The target is a lipocalin-like domain-containing protein from Bacteroidota, and the sequence used here may be just one domain of it. The binding site is mostly strands and loops with a short helical stretch, and it mixes aromatic, aliphatic and acidic side chains.

Target sequence: MKKLILPILLLAFTLSGCYYDDGPVISLRTPEARLVNKWKYQKFTQNGMDITSTYAHSWAEFKKDKNASFYDDATDYSYYGTWEFSDDFKTLYIDYIDDSSNVWSVDYTILKLRNKEIWMTTDMGSVTQRIELVEY

Starting design, a 69-residue minibinder: MERSDQEELVKEVLSNEKIRKKIKEMIESLGYEGEVKLFVLKEGDYYFIIISFKKNGKFYRVILKAKKN

Computed backbone of the complex, before any changes:
């Protein structure tokens, strides 16, 4: 009994120290701490059509004070606003503030949130956009 | 992608009946009837038309890929 338990315990211990790429990495950082970074667009699709080239030099930056900024290279324009998570961290709310102080929002569904990688979607009915961000 | 004189590029896109129809169909499929901002990029034989509008407190930015001919 002891000899069988010891080899199994050692194997389980060594396997428990490894995480698969498709699973969560063990991290002590909060979702907010993971989001706070500058991001570039690795992949951007709209209804399956790859439109990453229109975002090739664009970026998104999320700050600890809840401010967000976005550079749209295609139009050479910067957007400013705020970010907030839903209570379960499955939705990221972005509120854009225009030149007239009006607030306009976009909701993203988070598919993956890691220290250097974010996958998210936004669904507008007939149009779905899927975004893969990587650290800048 | 070429993004020079936007006034000229937008006129070029809107002068093409096939492309105008596709823009209208895209906007209508999103449940929107009204003014939109257009931004046009050229690449090869294609336009990439960035369509943006605001509806019911939400911001929409979608892209239409359309062939020039």

Every structure and binding effect described here is inferred by computation, and none has been measured.

At the start, the binder's third strand lies along the site, with backbone hydrogen bonds to target S105, Q129 and Q46, while its second helix meets the target loop around S126. Each round modifies the running best, and its substitutions are carried forward only if the variant ranks higher.

Round 1 is S4->G, in a loop near the binder's N-terminus where serine has no lasting contact with the target. The variant ranks higher and becomes the running best. Glycine has no lasting contact either, so the interface does not explain the gain.

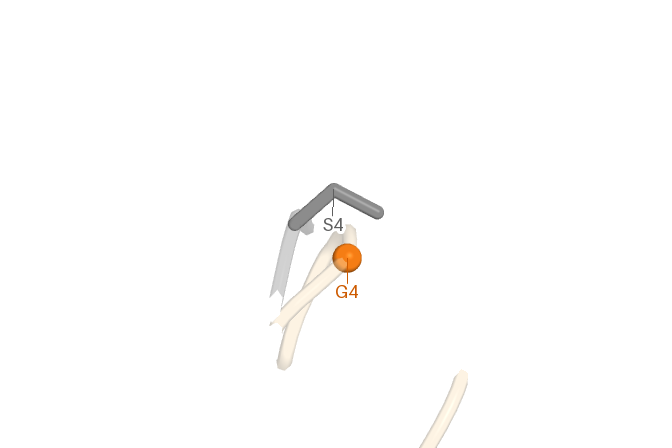
Binder S4->G, with the old side chain in gray and the new one in orange; target residues, blue in close-ups, are too distant to appear here. Here and below, any dashes link polar atoms that lie close in one sampled model; a bond that most other predictions lack is treated as absent in the text.

Round 2 tries F39->P in the first strand, where phenylalanine rests against target T75. Computed binding goes down. Proline still touches T75, and binder L41 picks up target A74. The cost may lie within the binder, since proline lacks a backbone NH and usually fits poorly in a strand.

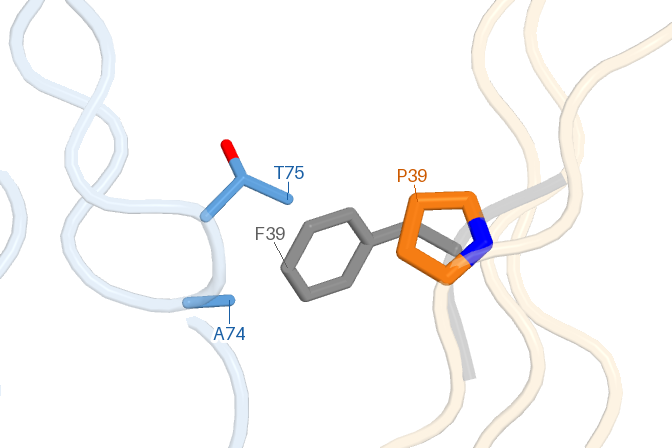
Binder F39->P beside target A74 and T75.

Round 3 pairs K58->R with I63->V in the third strand. The lysine forms a salt bridge with target D107, and the isoleucine touches target I51 while its backbone bonds to Q46. Predicted binding is improved, and both substitutions are kept.

R58 trades the salt bridge for hydrogen bonds to target T122 and the D123 backbone. V63 retains the old contacts and adds target T54, while binder G57 loses a backbone hydrogen bond to target S105. Arginine's branched hydrogen-bonding head or valine's fit could be responsible, but the two effects cannot be separated.

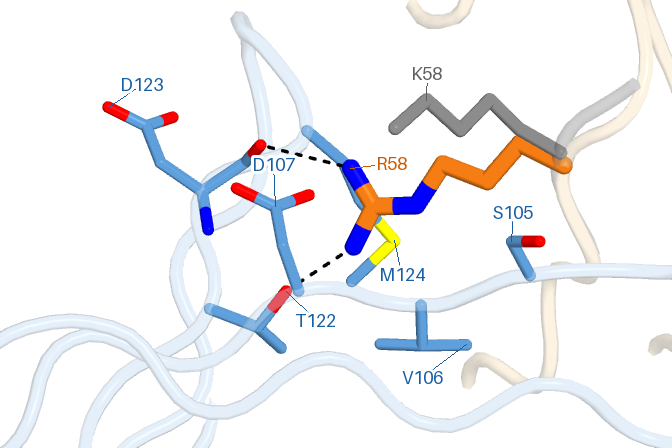
Binder K58->R with target D107, T122, D123 and M124.

Round 4 makes R61->Q in the middle of the third strand. The arginine forms a salt bridge with target D72, lies against and hydrogen-bonds to Y55, and bonds through its backbone to Q129. The substitution is predicted to weaken binding greatly.

Glutamine keeps the backbone bond and hydrogen-bonds to target Y55, D72 and Y79, but the salt bridge and the packing against Y55 are gone. Contacts around target T54 also rearrange. Neutral hydrogen bonds seem to be a poor replacement for a positive charge beside D72.

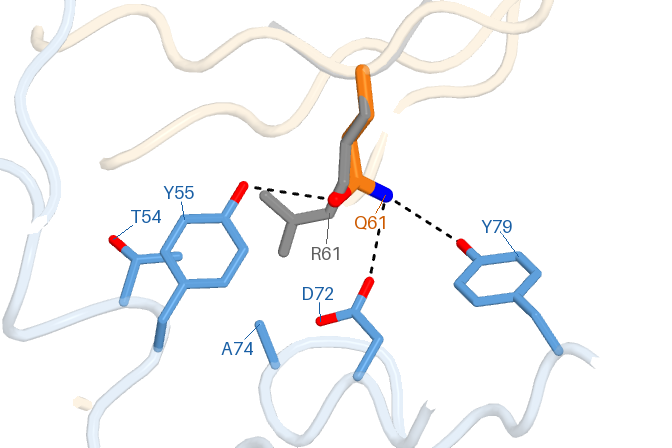
Binder R61->Q among target Y55, D72 and Y79.

Round 5 combines V10->I with R61->Q. V10, in the first helix, has no persistent target contact, while R61 engages target Y55, D72 and Q129 as before. This variant ranks far lower. I10 stays out of the interface, and Q61 again makes hydrogen bonds without a salt bridge. Several other contacts shift, but the missing charge is the likeliest cause.

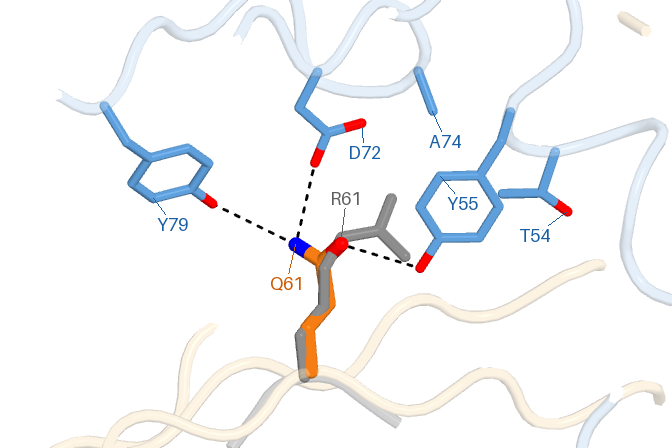
Binder R61->Q with target T54, Y55, D72, A74 and Y79.

Round 6 brings L41->Y in the first strand together with R58->K. The leucine touches target T54, and the arginine bonds to target T122 and D123. Computed binding goes down sharply.

Y41 now hydrogen-bonds to T54, and K58 returns to target D107. The binder's N-terminus also loses its hold, with M1 leaving target S53 and R3 leaving target D76. The bulkier tyrosine may disturb that end of the interface, though losing the arginine could contribute too.

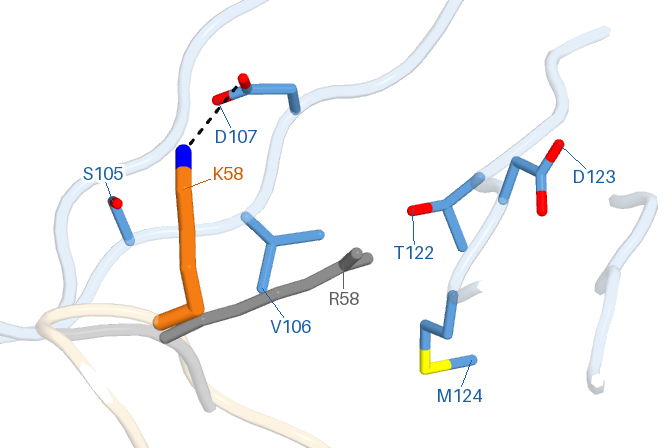
Binder R58->K with target D107, T122 and D123.

Round 7 introduces S29->A and L30->A in the second helix. The serine hydrogen-bonds to target S126 through both side chain and backbone, and the leucine nestles against target M124 and V127. Predicted binding is greatly reduced. A29 only grazes S126, and A30 makes no stable contact. Binder V62 picks up V127, but the two alanines probably leave the helix with too little grip on this loop.

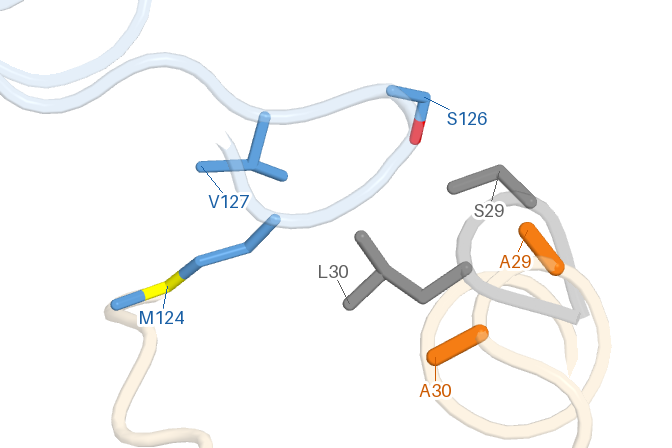
Binder S29->A and L30->A facing target M124, S126 and V127.

Round 8 tests V63->E and K65->N in the third strand. The valine contacts target I51 and T54, with a backbone bond to Q46, and the lysine lies along target M49. The design ranks far lower. No reliable bound arrangement is predicted, so the new contacts are unknown. One plausible problem is the cost of burying a charged glutamate against nonpolar I51, although the asparagine may share the blame.

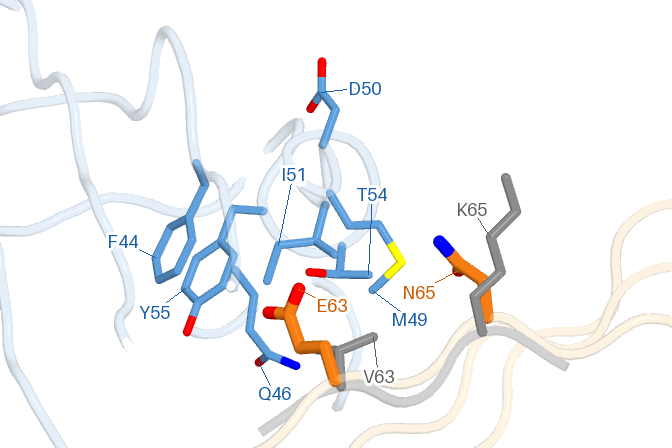
Binder V63->E and K65->N, laid onto the earlier design's pose, near target Q46, M49, I51 and T54.

Round 9 is M26->F in the second helix, where methionine only brushes target Q46 and V127. Predicted binding is essentially unchanged, so methionine stays. The ring does settle against V127, and binder R61 gains a hydrogen bond to the target T54 backbone. Extra contacts evidently do not guarantee a higher rank.

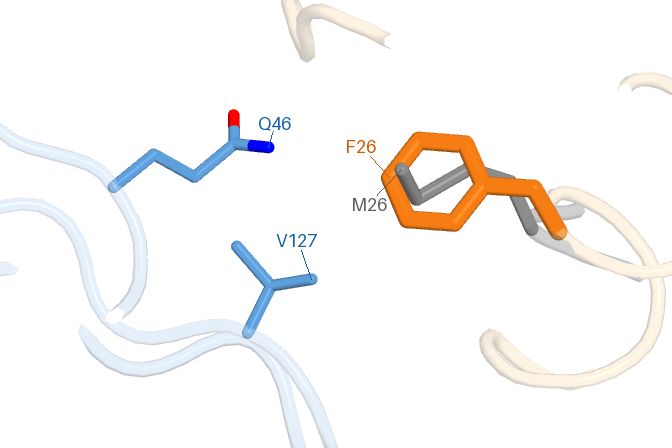
Binder M26->F next to target Q46 and V127.

Round 10 joins V36->P with F39->H. V36 sits in a loop with no regular target contact, and F39 leans on target T75. Computed binding goes up, and both substitutions enter the running best.

H39 keeps the T75 contact, P36 stays off the target, and binder R3 gains a contact with target A74. Proline might stiffen the loop, or histidine might better suit the partly polar surface around T75. The contacts do not settle which matters.

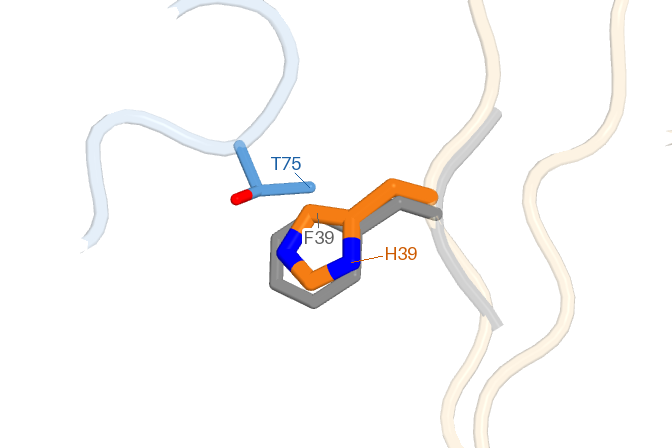
Binder F39->H beside target T75.

Round 11 applies K54->D and K65->D. K54, in the second strand, forms a salt bridge with target D98 and rests on W104, while K65 touches target M49. The pair is predicted to weaken binding. The aspartates still reach W104 and M49, but the salt bridge disappears, as does the bond from binder R58 to target D123. Reversing two positive charges is probably unfavorable against such an aspartate-rich site.

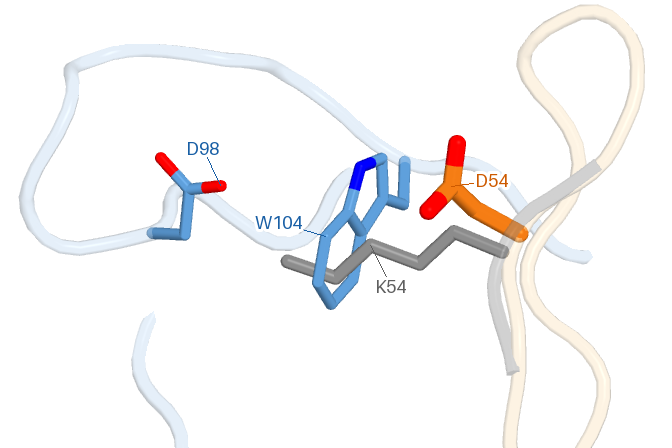
Binder K54->D with target D98 and W104.

Round 12 makes R61->K and V63->A. The arginine engages target Y55, D72, Q129 and the T54 backbone, and the valine meets target Q46, I51 and T54. The variant ranks about the same and is not adopted.

Both positions lose T54, but K61 keeps the D72 salt bridge and the bonds to Y55 and Q129, and A63 keeps Q46 and I51. Compared with the glutamine variants, this suggests that charge matters more at position 61 than arginine's particular shape.

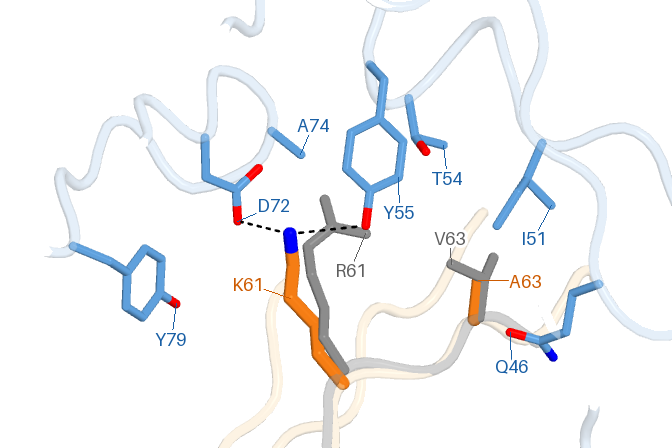
Binder R61->K and V63->A with target Q46, I51, T54, Y55 and D72.

Round 13 changes two neighbors, R58->Q and F59->Y. R58 bonds to target T122 and D123 and by now also lies against M124. F59 sits against target Y79 and Y96, its backbone paired with that of S105. Predicted binding is much reduced.

Q58 merely skims target W104 and S105, whereas Y59 keeps the phenylalanine's contacts and adds a hydrogen bond to Y79. That points toward the lost arginine contacts, though a penalty for burying the new hydroxyl cannot be excluded.

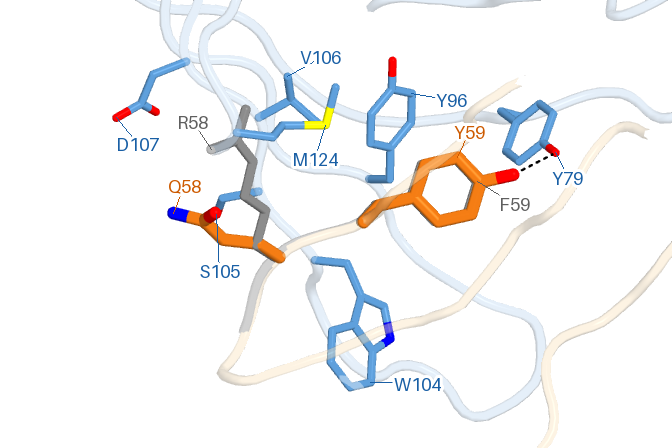
Binder R58->Q and F59->Y with target Y79, Y96, W104, S105 and M124.

Round 14 tries R58->H and K65->Y, replacing the arginine at target T122, D123 and M124 and the lysine at target M49. The result ranks lower. Y65 maintains the M49 contact, while H58 rests on target S105, probably too short to reach the arginine's partners. New contacts from binder I50 to target T75 and from binder F59 to target V106 apparently do not compensate.

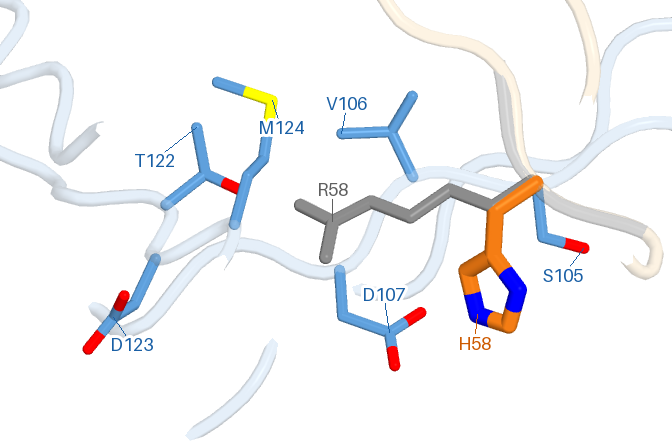
Binder R58->H with target S105, T122, D123 and M124.

Round 15 combines K54->V with G57->W. K54 contacts target D98 and W104, and G57, in the loop before the third strand, pairs its backbone with target S105. Computed binding holds roughly level, and the running best stands.

V54 keeps W104 but loses the salt bridge, and binder R58 loses its bond to target D123. W57 preserves the pairing and adds another backbone bond to S105. Either the D98 salt bridge matters little or the tryptophan offsets its loss.

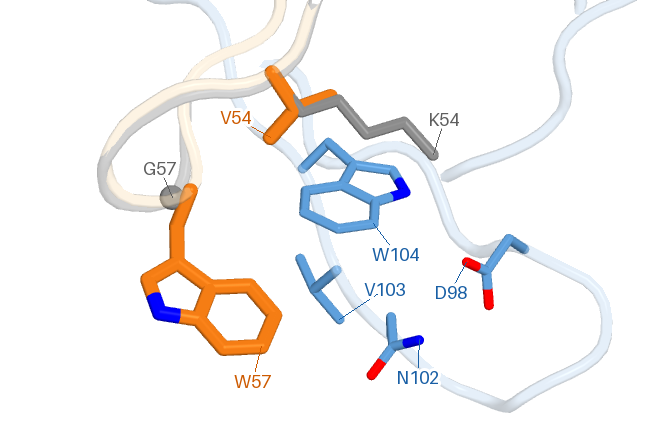
Binder K54->V and G57->W near target D98, N102, V103 and W104.

Round 16 tests K54->A and R61->M. The lysine pairs with target D98 beside W104, and the arginine pairs with target D72 while contacting T54, Y55 and Q129. Predicted binding is reduced. A54 still touches W104, and M61 lies against target Y79 with its backbone bond to Q129 intact, but both salt bridges are gone. This fits a preference for positive charge at position 61, although the drop is smaller than with glutamine, perhaps because methionine recovers some nonpolar packing.

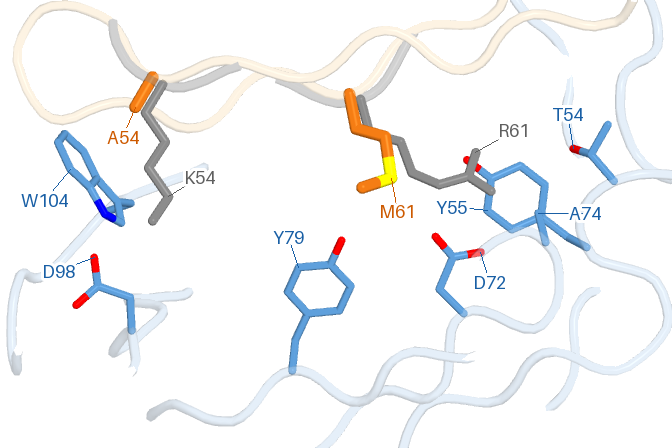
Binder K54->A and R61->M with target Y55, D72, Y79, D98 and W104.

The best design overall is the one from round 10, carrying S4->G, V36->P, F39->H, K58->R and I63->V. It ranks far higher than the start, and its interface is predicted with confidence.

Final sequence: MERGDQEELVKEVLSNEKIRKKIKEMIESLGYEGEPKLHVLKEGDYYFIIISFKKNGRFYRVVLKAKKN

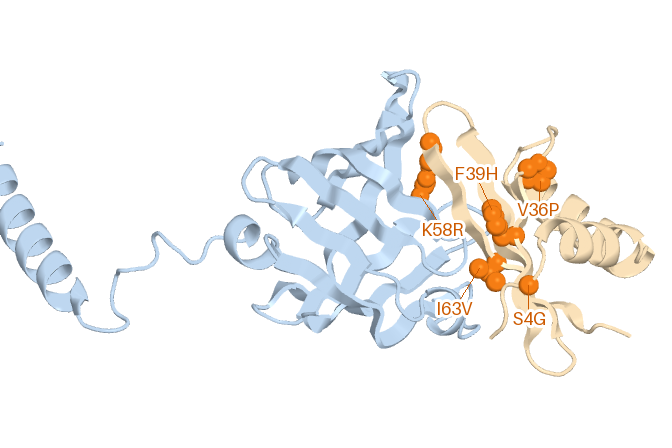
The whole final complex, with the target in pale blue, the binder in pale orange and side chains that differ from the start as orange spheres.

The predictions favor a binder whose third strand carries the interface, with backbone bonds to target S105, Q129 and Q46. The clearest preference is a long, positive side chain at binder position 61, facing target D72 and Y55. Arginine looks best at 58, where it reaches target T122, D123 and M124, though that position is only ever changed alongside another. The favored design also has phenylalanine at 59 against target Y79 and Y96, a small nonpolar residue at 63 against target I51, and serine and leucine at 29 and 30 on the target loop from M124 to V127. Glycine at 4 and the pairing of proline at 36 with histidine at 39 are favored for less obvious reasons.

The same predictions argue against a neutral residue at binder position 61 and proline in the strand at 39. With the caution that paired substitutions require, they also disfavor shortening 58, trimming 29 and 30 to alanine, tyrosine at 41, and acidic side chains at 54, 63 or 65.